# Substitutions in a minibinder against a Bacillales HNH protein

The target was an HNH nuclease domain-containing protein from Bacillales, possibly a single domain of it. Its site combined helices and loops, with aromatic, aliphatic and charged side chains. No measured binding data enter this document; all structures and effects were predicted.

Target sequence: MITVLNTDGRELTPCTLDRAWREVNRSRAVWINEQTIQLLYNPFLFRKYRKVALKRDRYTCLWCGQPATTVDHLIPSSKGGSDLPRNLIASCGECNSRRGNRPAWEYFREKMGFIPRPLKLGFHILIALGCSKIKPRSH

Starting binder, 83 residues: MSEEVVYSSDSGKITVRKYEEDGRKIVEIELDDDPKDVVIFVINEKNELRVRLKSPNASPRVRRIARLLVKIYIKMEDEERNQ

Co-folded model of the target and the binder:
């Protein structure tokens, strides 16, 4: 078991080695020594936000529609995404793992088979929808 | 002027229609050729995004996809603002 320290240095419930590496690889903890990690976030606040997101999404994975047991960050935590419910969606473990830290629009394309608001053309089309011009794709 | 693209997969069929009406830019997304399962995205002349379902009987699947699309769109906008 690995010792876990909260942001204030208080000891929390120990975790498995696999869990400790998951937190470190997600940039949510650092190794203090071979048997101790220091969290870089407050897990009590995250647990609260996670519950909010799961209840809001009716415990249903927004990617695939299967039951959700966890949350996925719209902007990944490894890329500075916040833990606030606005940046969370309910997700099953499989979708969360398959997506990794890819942009949300890229995983949407993989799951749904189309680009939301043609995002490849869509940096221009998204801006054009926000400005004044829409280029029709066929006539 | 209008544009329609159809995507078909093992997960079902998705039809995307884009057109303009009275100065508004409209994107309709229809699932499985089911007229109750249509989500409509409207960008008005003030560049405000409105999202609605065409039918109160819309399925859980179309409601889920609509919610996901809105969240993705908002996050792209937030990223632009925080640069």
């Amino acid at each position: 078991m690995i010792t876990v320290l909260n942001t204030d240095g208080r000891e929390l419930t120990p975790c498995t080695l696999d869990r400790a590496w998951r937190e470190v690889n997600r940039s949510r903890a650092v190794w203090i020594n071979e048997q101790t990690i220091q969290l870089l976030y407050n897990p009590f606040l995250f647990r609260k936000y996670r519950k909010v997101a799961l209840k809001r999404d009716r415990y249903t994975c927004l990617w695939c529609g299967q039951p959700a047991t966890t949350v996925d960050h719209l902007i990944p935590s490894s890329k500075g995404g916040s833990d606030l419910p606005r940046n969370l969606i309910a997700s099953c473990g499989e979708c969360n793992s398959r997506r990794g830290n890819r942009p949300a629009w890229e995983y949407f394309r993989e799951k749904m088979g189309f680009i939301p608001r043609p995002l490849k053309l869509g940096f221009h089309i998204l801006i054009a929808l926000g400005c004044s011009k829409i280029k029709p794709r066929s006539h | 002027m209008s544009e329609e693209v159809v995507y078909s997969s093992d997960s079902g069929k998705i039809t995307v229609r884009k057109y303009e009406e009275d100065g508004r830019k409209i994107v309709e997304i229809e699932l499985d050729d089911d007229p109750k399962d249509v989500v409509i995205f409207v960008i008005n002349e003030k560049n405000e995004l409105r999202v609605r379902l065409k039918s109160p009987n819309a399925s859980p699947r179309v409601r889920r996809i609509a919610r996901l699309l809105v969240k993705i769109y908002i996050k792209m906008e937030d990223e632009e603002r925080n640069q």

Each mutant was compared with its parent, the best design up to that point. Substitutions always refer to the binder.

## L69K and Y73F

In the binder's helix, L69 rested against target F108 and Y73 grazed target R117. Predicted affinity after L69K and Y73F stood far below the parent's, and both were dropped. The mutant had no reliable placement. A charge against the F108 ring was a plausible cause, though Y73F was not tested separately.

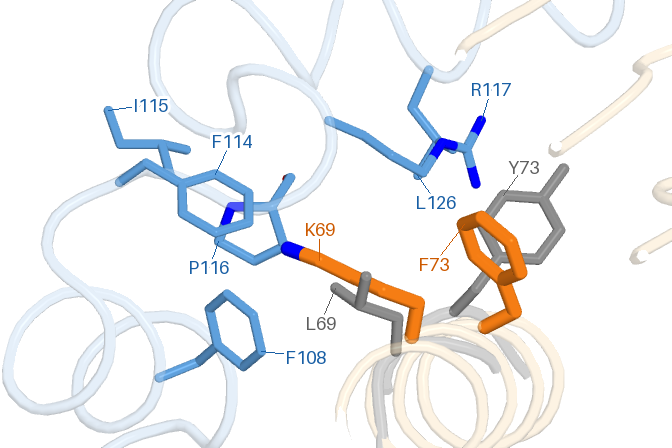
L69K and Y73F near target F108, F114 and R117, with old side chains gray, new ones orange and target residues blue. Throughout, dashed lines are the polar contacts of just the one model drawn; the description keeps to bonds found in a majority of the models.

## E20D and R67E

Strand residue E20 had no consistent contact, and helix residue R67 brushed target R56. Introducing E20D and R67E gave steady predicted binding, so the parent stayed. E67 lay near the like-charged target D57, but the pose shifted and binder L49, I72 and Y73 reached target I125, W63 and L119, respectively. These contacts may have offset the repulsion.

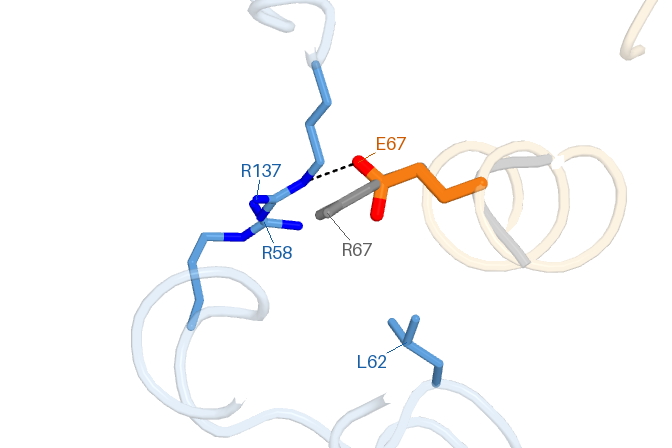
R67E with target R58, L62 and R137.

## R64Q

Helix residue R64 hydrogen-bonded to the backbone of target L62 and W63 and lay against L62, C64 and G65. R64Q was predicted to be a far worse binder and was discarded. No dependable pose emerged. Glutamine, shorter and uncharged, probably could not replace arginine's reach and array of hydrogen-bond donors along this loop.

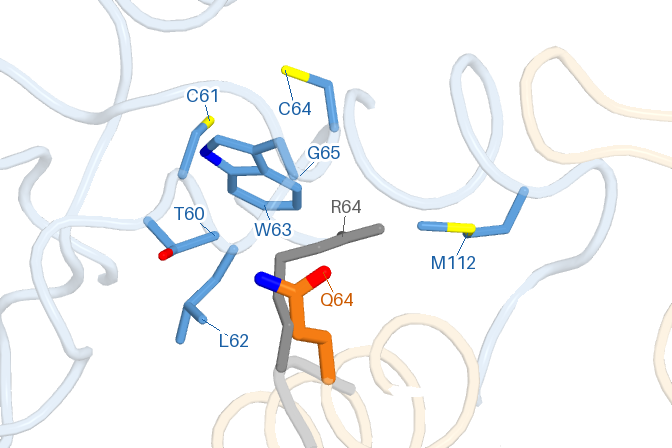
R64Q beside the target loop from T60 to G65.

## L69R and D78N

L69 contacted target F108, while D78, later in the helix, had no regular partner. With L69R and D78N, computed affinity was greatly lowered, and neither was kept. The binder's position became uncertain. As with lysine, a charge at 69 seemed ill suited to the aromatic surface, although D78N could have contributed.

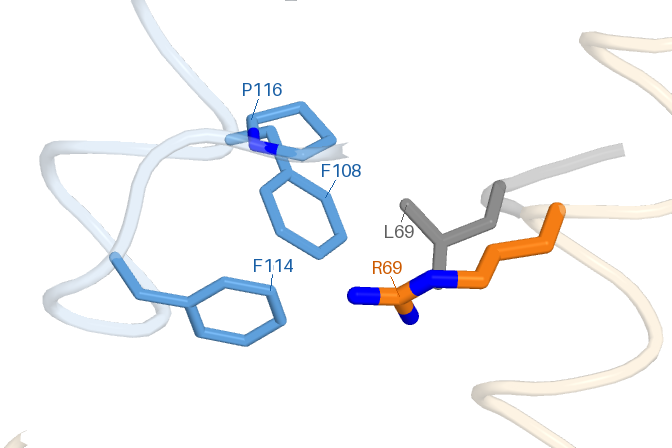
L69R with target F108, F114 and P116.

## R64V and I74Y

R64 held the backbone of target L62 and W63; helix residue I74 made no lasting contact. R64V and I74Y left the binder predicted to bind far less tightly, and were set aside. No trustworthy complex was obtained. Valine cannot make side-chain hydrogen bonds, so the result agreed with R64Q, without clearing I74Y.

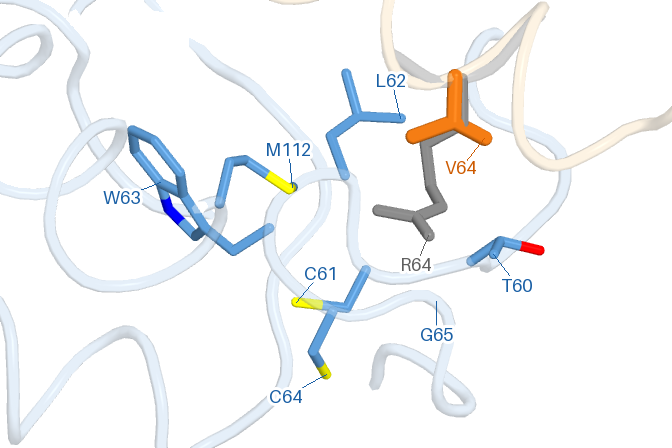
R64V with target L62, W63, C64 and G65.

## Y7Q and L69I

The binder was altered by Y7Q, at a first-strand tyrosine touching target F114, and L69I, at the leucine against target F108. Its predicted grip was greatly tightened, and this mutant became the parent.

Q7 had no stable contact, while I69 met target F108, F114 and P116. In the shifted pose, binder V6 reached target G113, binder V27 reached P118, and binder D10 formed a salt bridge with K111. A branched hydrophobe may have fitted this patch better, or removing the tyrosine may have let the binder settle; the two effects were not separated.

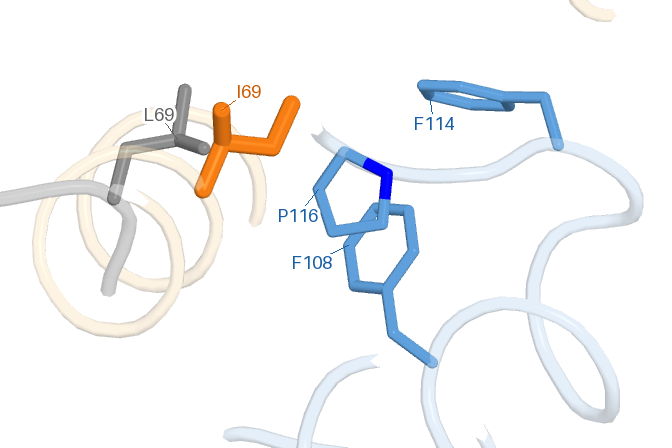
L69I with target F108, F114 and P116.

## S8A and L68K

Strand residue S8 skimmed target K111, and helix residue L68 nestled against target L62, W63 and F108. Modelled affinity after S8A and L68K fell far below the parent's, and both were rejected. The mutant could not be placed with confidence. Burying a lysine in that hydrophobic cluster was the likelier cause.

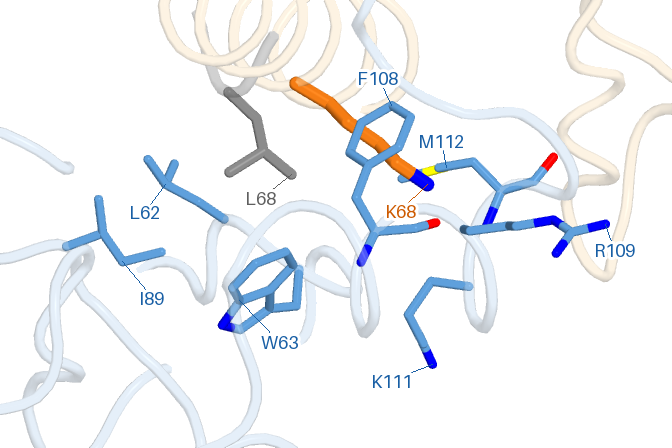
L68K with target L62, W63 and F108.

## M76E and E80L

Late in the helix, M76 touched target W105 and R117, while E80 formed a salt bridge with R117 and contacted F123 and I127. Introducing M76E and E80L left predicted binding about steady, and the parent remained. E76 kept W105 and paired with R117, whereas L80 had no consistent contact. The pose shifted, with small exchanges elsewhere. One glutamate apparently took over from the other.

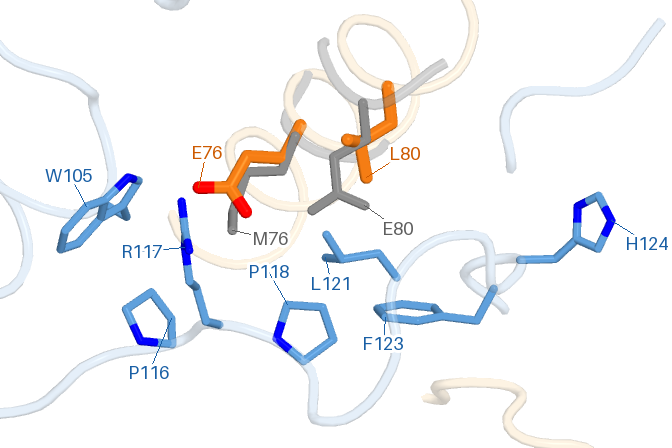
M76E and E80L with target W105, R117 and F123.

## K18D

K18, on the second strand, leaned on target P118. K18D was predicted to be a better binder and became the parent. D18 formed a salt bridge with target R117 as the pose shifted, although some binder contacts with target M112 and L119 disappeared. Replacing a positive charge with a negative one near an arginine probably outweighed those losses.

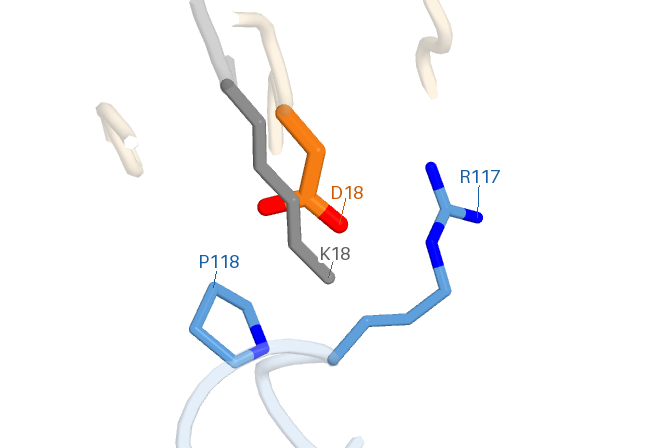
K18D with target R117 and P118.

## K25R and K75V

Strand residue K25 just reached target F123. Helix residue K75 lay against target L74, I75 and N87, near the like-charged R86. With K25R and K75V, computed affinity was neither clearly raised nor lowered, and neither was retained. R25 met target P118, V75 kept only L74 and I75, and binder K71 lost target L74. Relief of repulsion may have balanced the reduced packing.

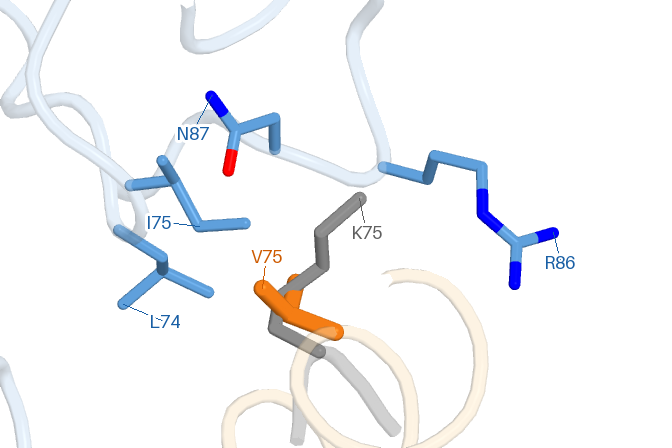
K75V with target L74, I75, R86 and N87.

## N47L and K71R

Strand residue N47 grazed target H124. Helix residue K71 touched target L74 and I89, close to the positive R56. N47L and K71R left the binder expected to bind about as tightly, so the parent stood. In a shifted pose, L47 met target L126, and R71 contacted R56 and I89. Arginine preserved the like-charge pairing, perhaps limiting any benefit.

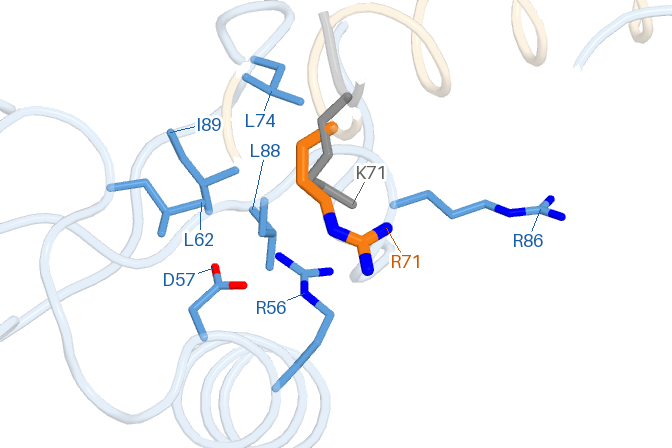
K71R with target R56, L74 and I89.

## Y73Q and M76E

The helix was altered by Y73Q, where tyrosine lay against target L119 and I125, and M76E, where methionine touched target W105. The predicted grip was tightened, and both passed into the new parent.

Q73 hydrogen-bonded to the backbone of target L119 and L121 and contacted L119 and F123; E76 stayed against W105. Binder V6 and K71 lost target G113 and L74, respectively. An amide satisfying the loop's backbone offered the most plausible explanation, but Y73Q was never tested alone.

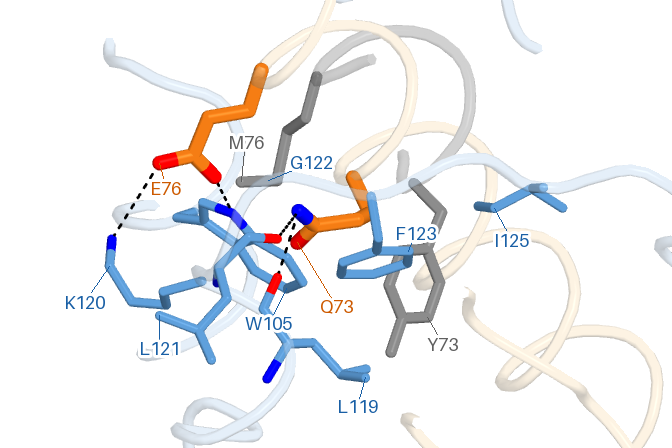
Y73Q and M76E with target W105, L119, L121 and F123.

## V5R and K25R

On the strands, V5 had no regular contact and K25 now rested on target P118. Predicted affinity after V5R and K25R stood below the parent's, and both were dropped.

R5 found no partner. R25 hydrogen-bonded to the backbone of target R117 and P118 but sat near R117's positive charge. The pose shifted: binder Q7 and S9 gained contacts, while D18, V27 and I43 lost target P118. That loss may have mattered, but K25R had been tolerated alongside K75V, so V5R or the changed parent could also have been responsible.

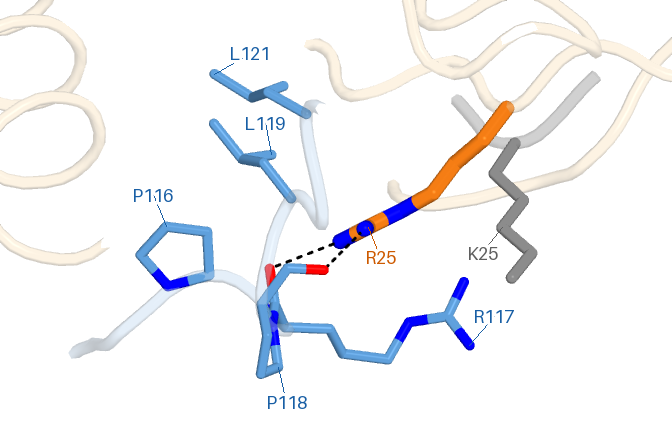
K25R with target R117, P118 and L119.

## I43V and K46D

Strand residue I43 contacted target P118 and L119, and loop residue K46 had no persistent partner. Introducing I43V and K46D gave roughly unchanged predicted binding, and the parent was kept. V43 only brushed L119, D46 stayed uninvolved, and binder V6 regained target G113. The shorter side chain apparently cost little.

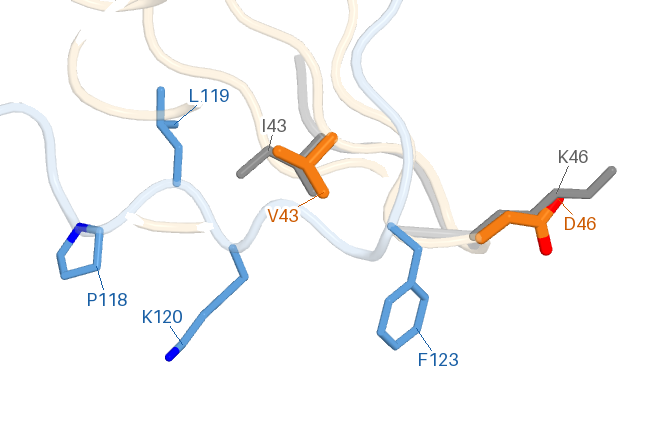
I43V and K46D with target P118, L119 and F123.

## E77R

Helix residue E77 lay against target G122 and F123 and hydrogen-bonded to the F123 backbone. E77R was predicted to be a neutral change and was not adopted. R77 also bonded to that backbone but lost the packing; binder V6 gained target G113 and binder I43 lost P118. The sign of the charge seemed unimportant here.

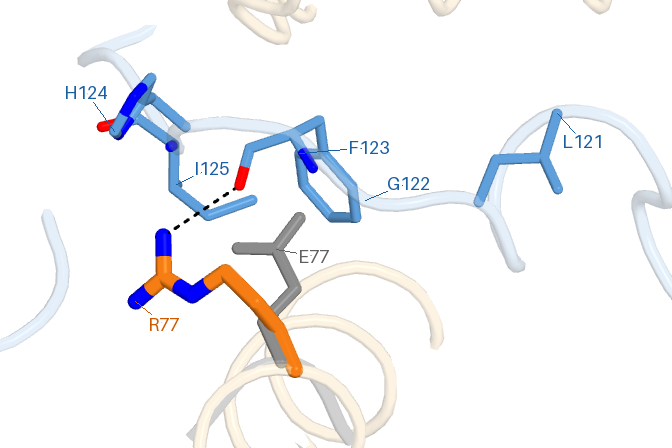
E77R with target G122, F123 and H124.

## N47L

N47 lightly touched the target loop from L121 to H124. With N47L alone, computed affinity was neither appreciably raised nor lowered, and the parent stayed. L47 settled against target F123, and binder V6 touched G113. As in the pairing with K71R, a hydrophobic contact here seemed too peripheral to matter.

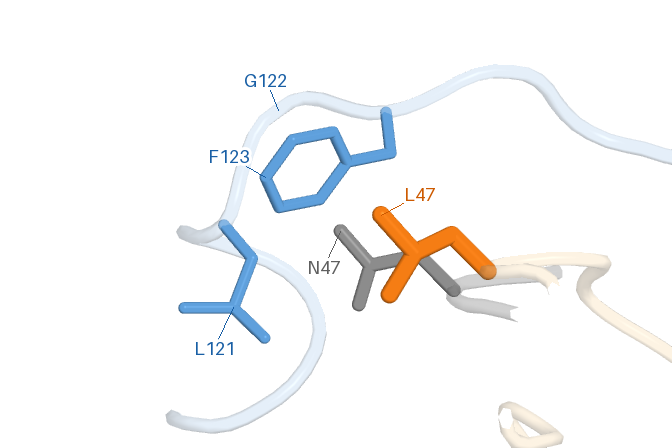
N47L with target L121, G122 and F123.

## The overall best design

The best design carried Y7Q, K18D, L69I, Y73Q and M76E. It was predicted to bind far better than the start, with a confidently modelled interface.

Final sequence: MSEEVVQSSDSGKITVRDYEEDGRKIVEIELDDDPKDVVIFVINEKNELRVRLKSPNASPRVRRIARLIVKIQIKEEDEERNQ

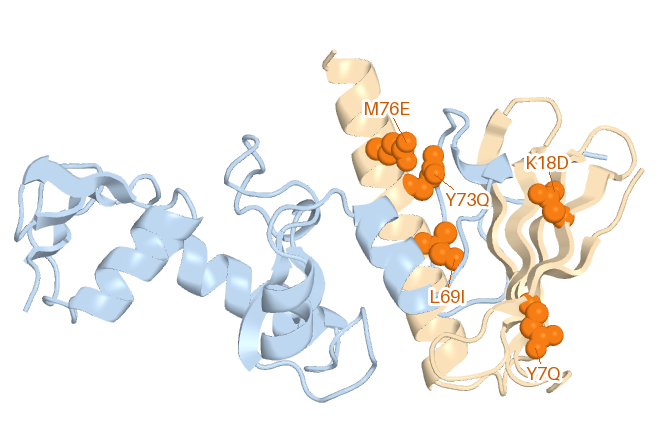
The final complex, with the target pale blue, the binder pale orange and side chains differing from the start as orange spheres.

## What the predictions favored

The binder's helix carried the core of the interface. The predictions favored arginine at 64, bonding to the backbone of target L62 and W63, and hydrophobic residues at 68, 69 and 72 against the target's W63, W105 and F108 surface. Isoleucine at 69 was favored together with glutamine at 7. Glutamine at 73, reaching the target's L119 and L121 backbone, was favored together with glutamate at 76.

On the strands, binder I14, V16 and I29 covered target F114, while V27, F41, I43 and L49 supplied hydrophobic contacts around P118 and L119. Aspartate was preferred to lysine at 18, near target R117, although the final model showed it against P118 without the salt bridge.

The predictions argued against replacing R64 and against positive charges at 68 or 69, the latter seen only in double mutants. They also disfavored V5R combined with K25R. The substitutions tried at binder positions 43, 47, 67, 71, 75 and 77, mostly in pairs, made little predicted difference.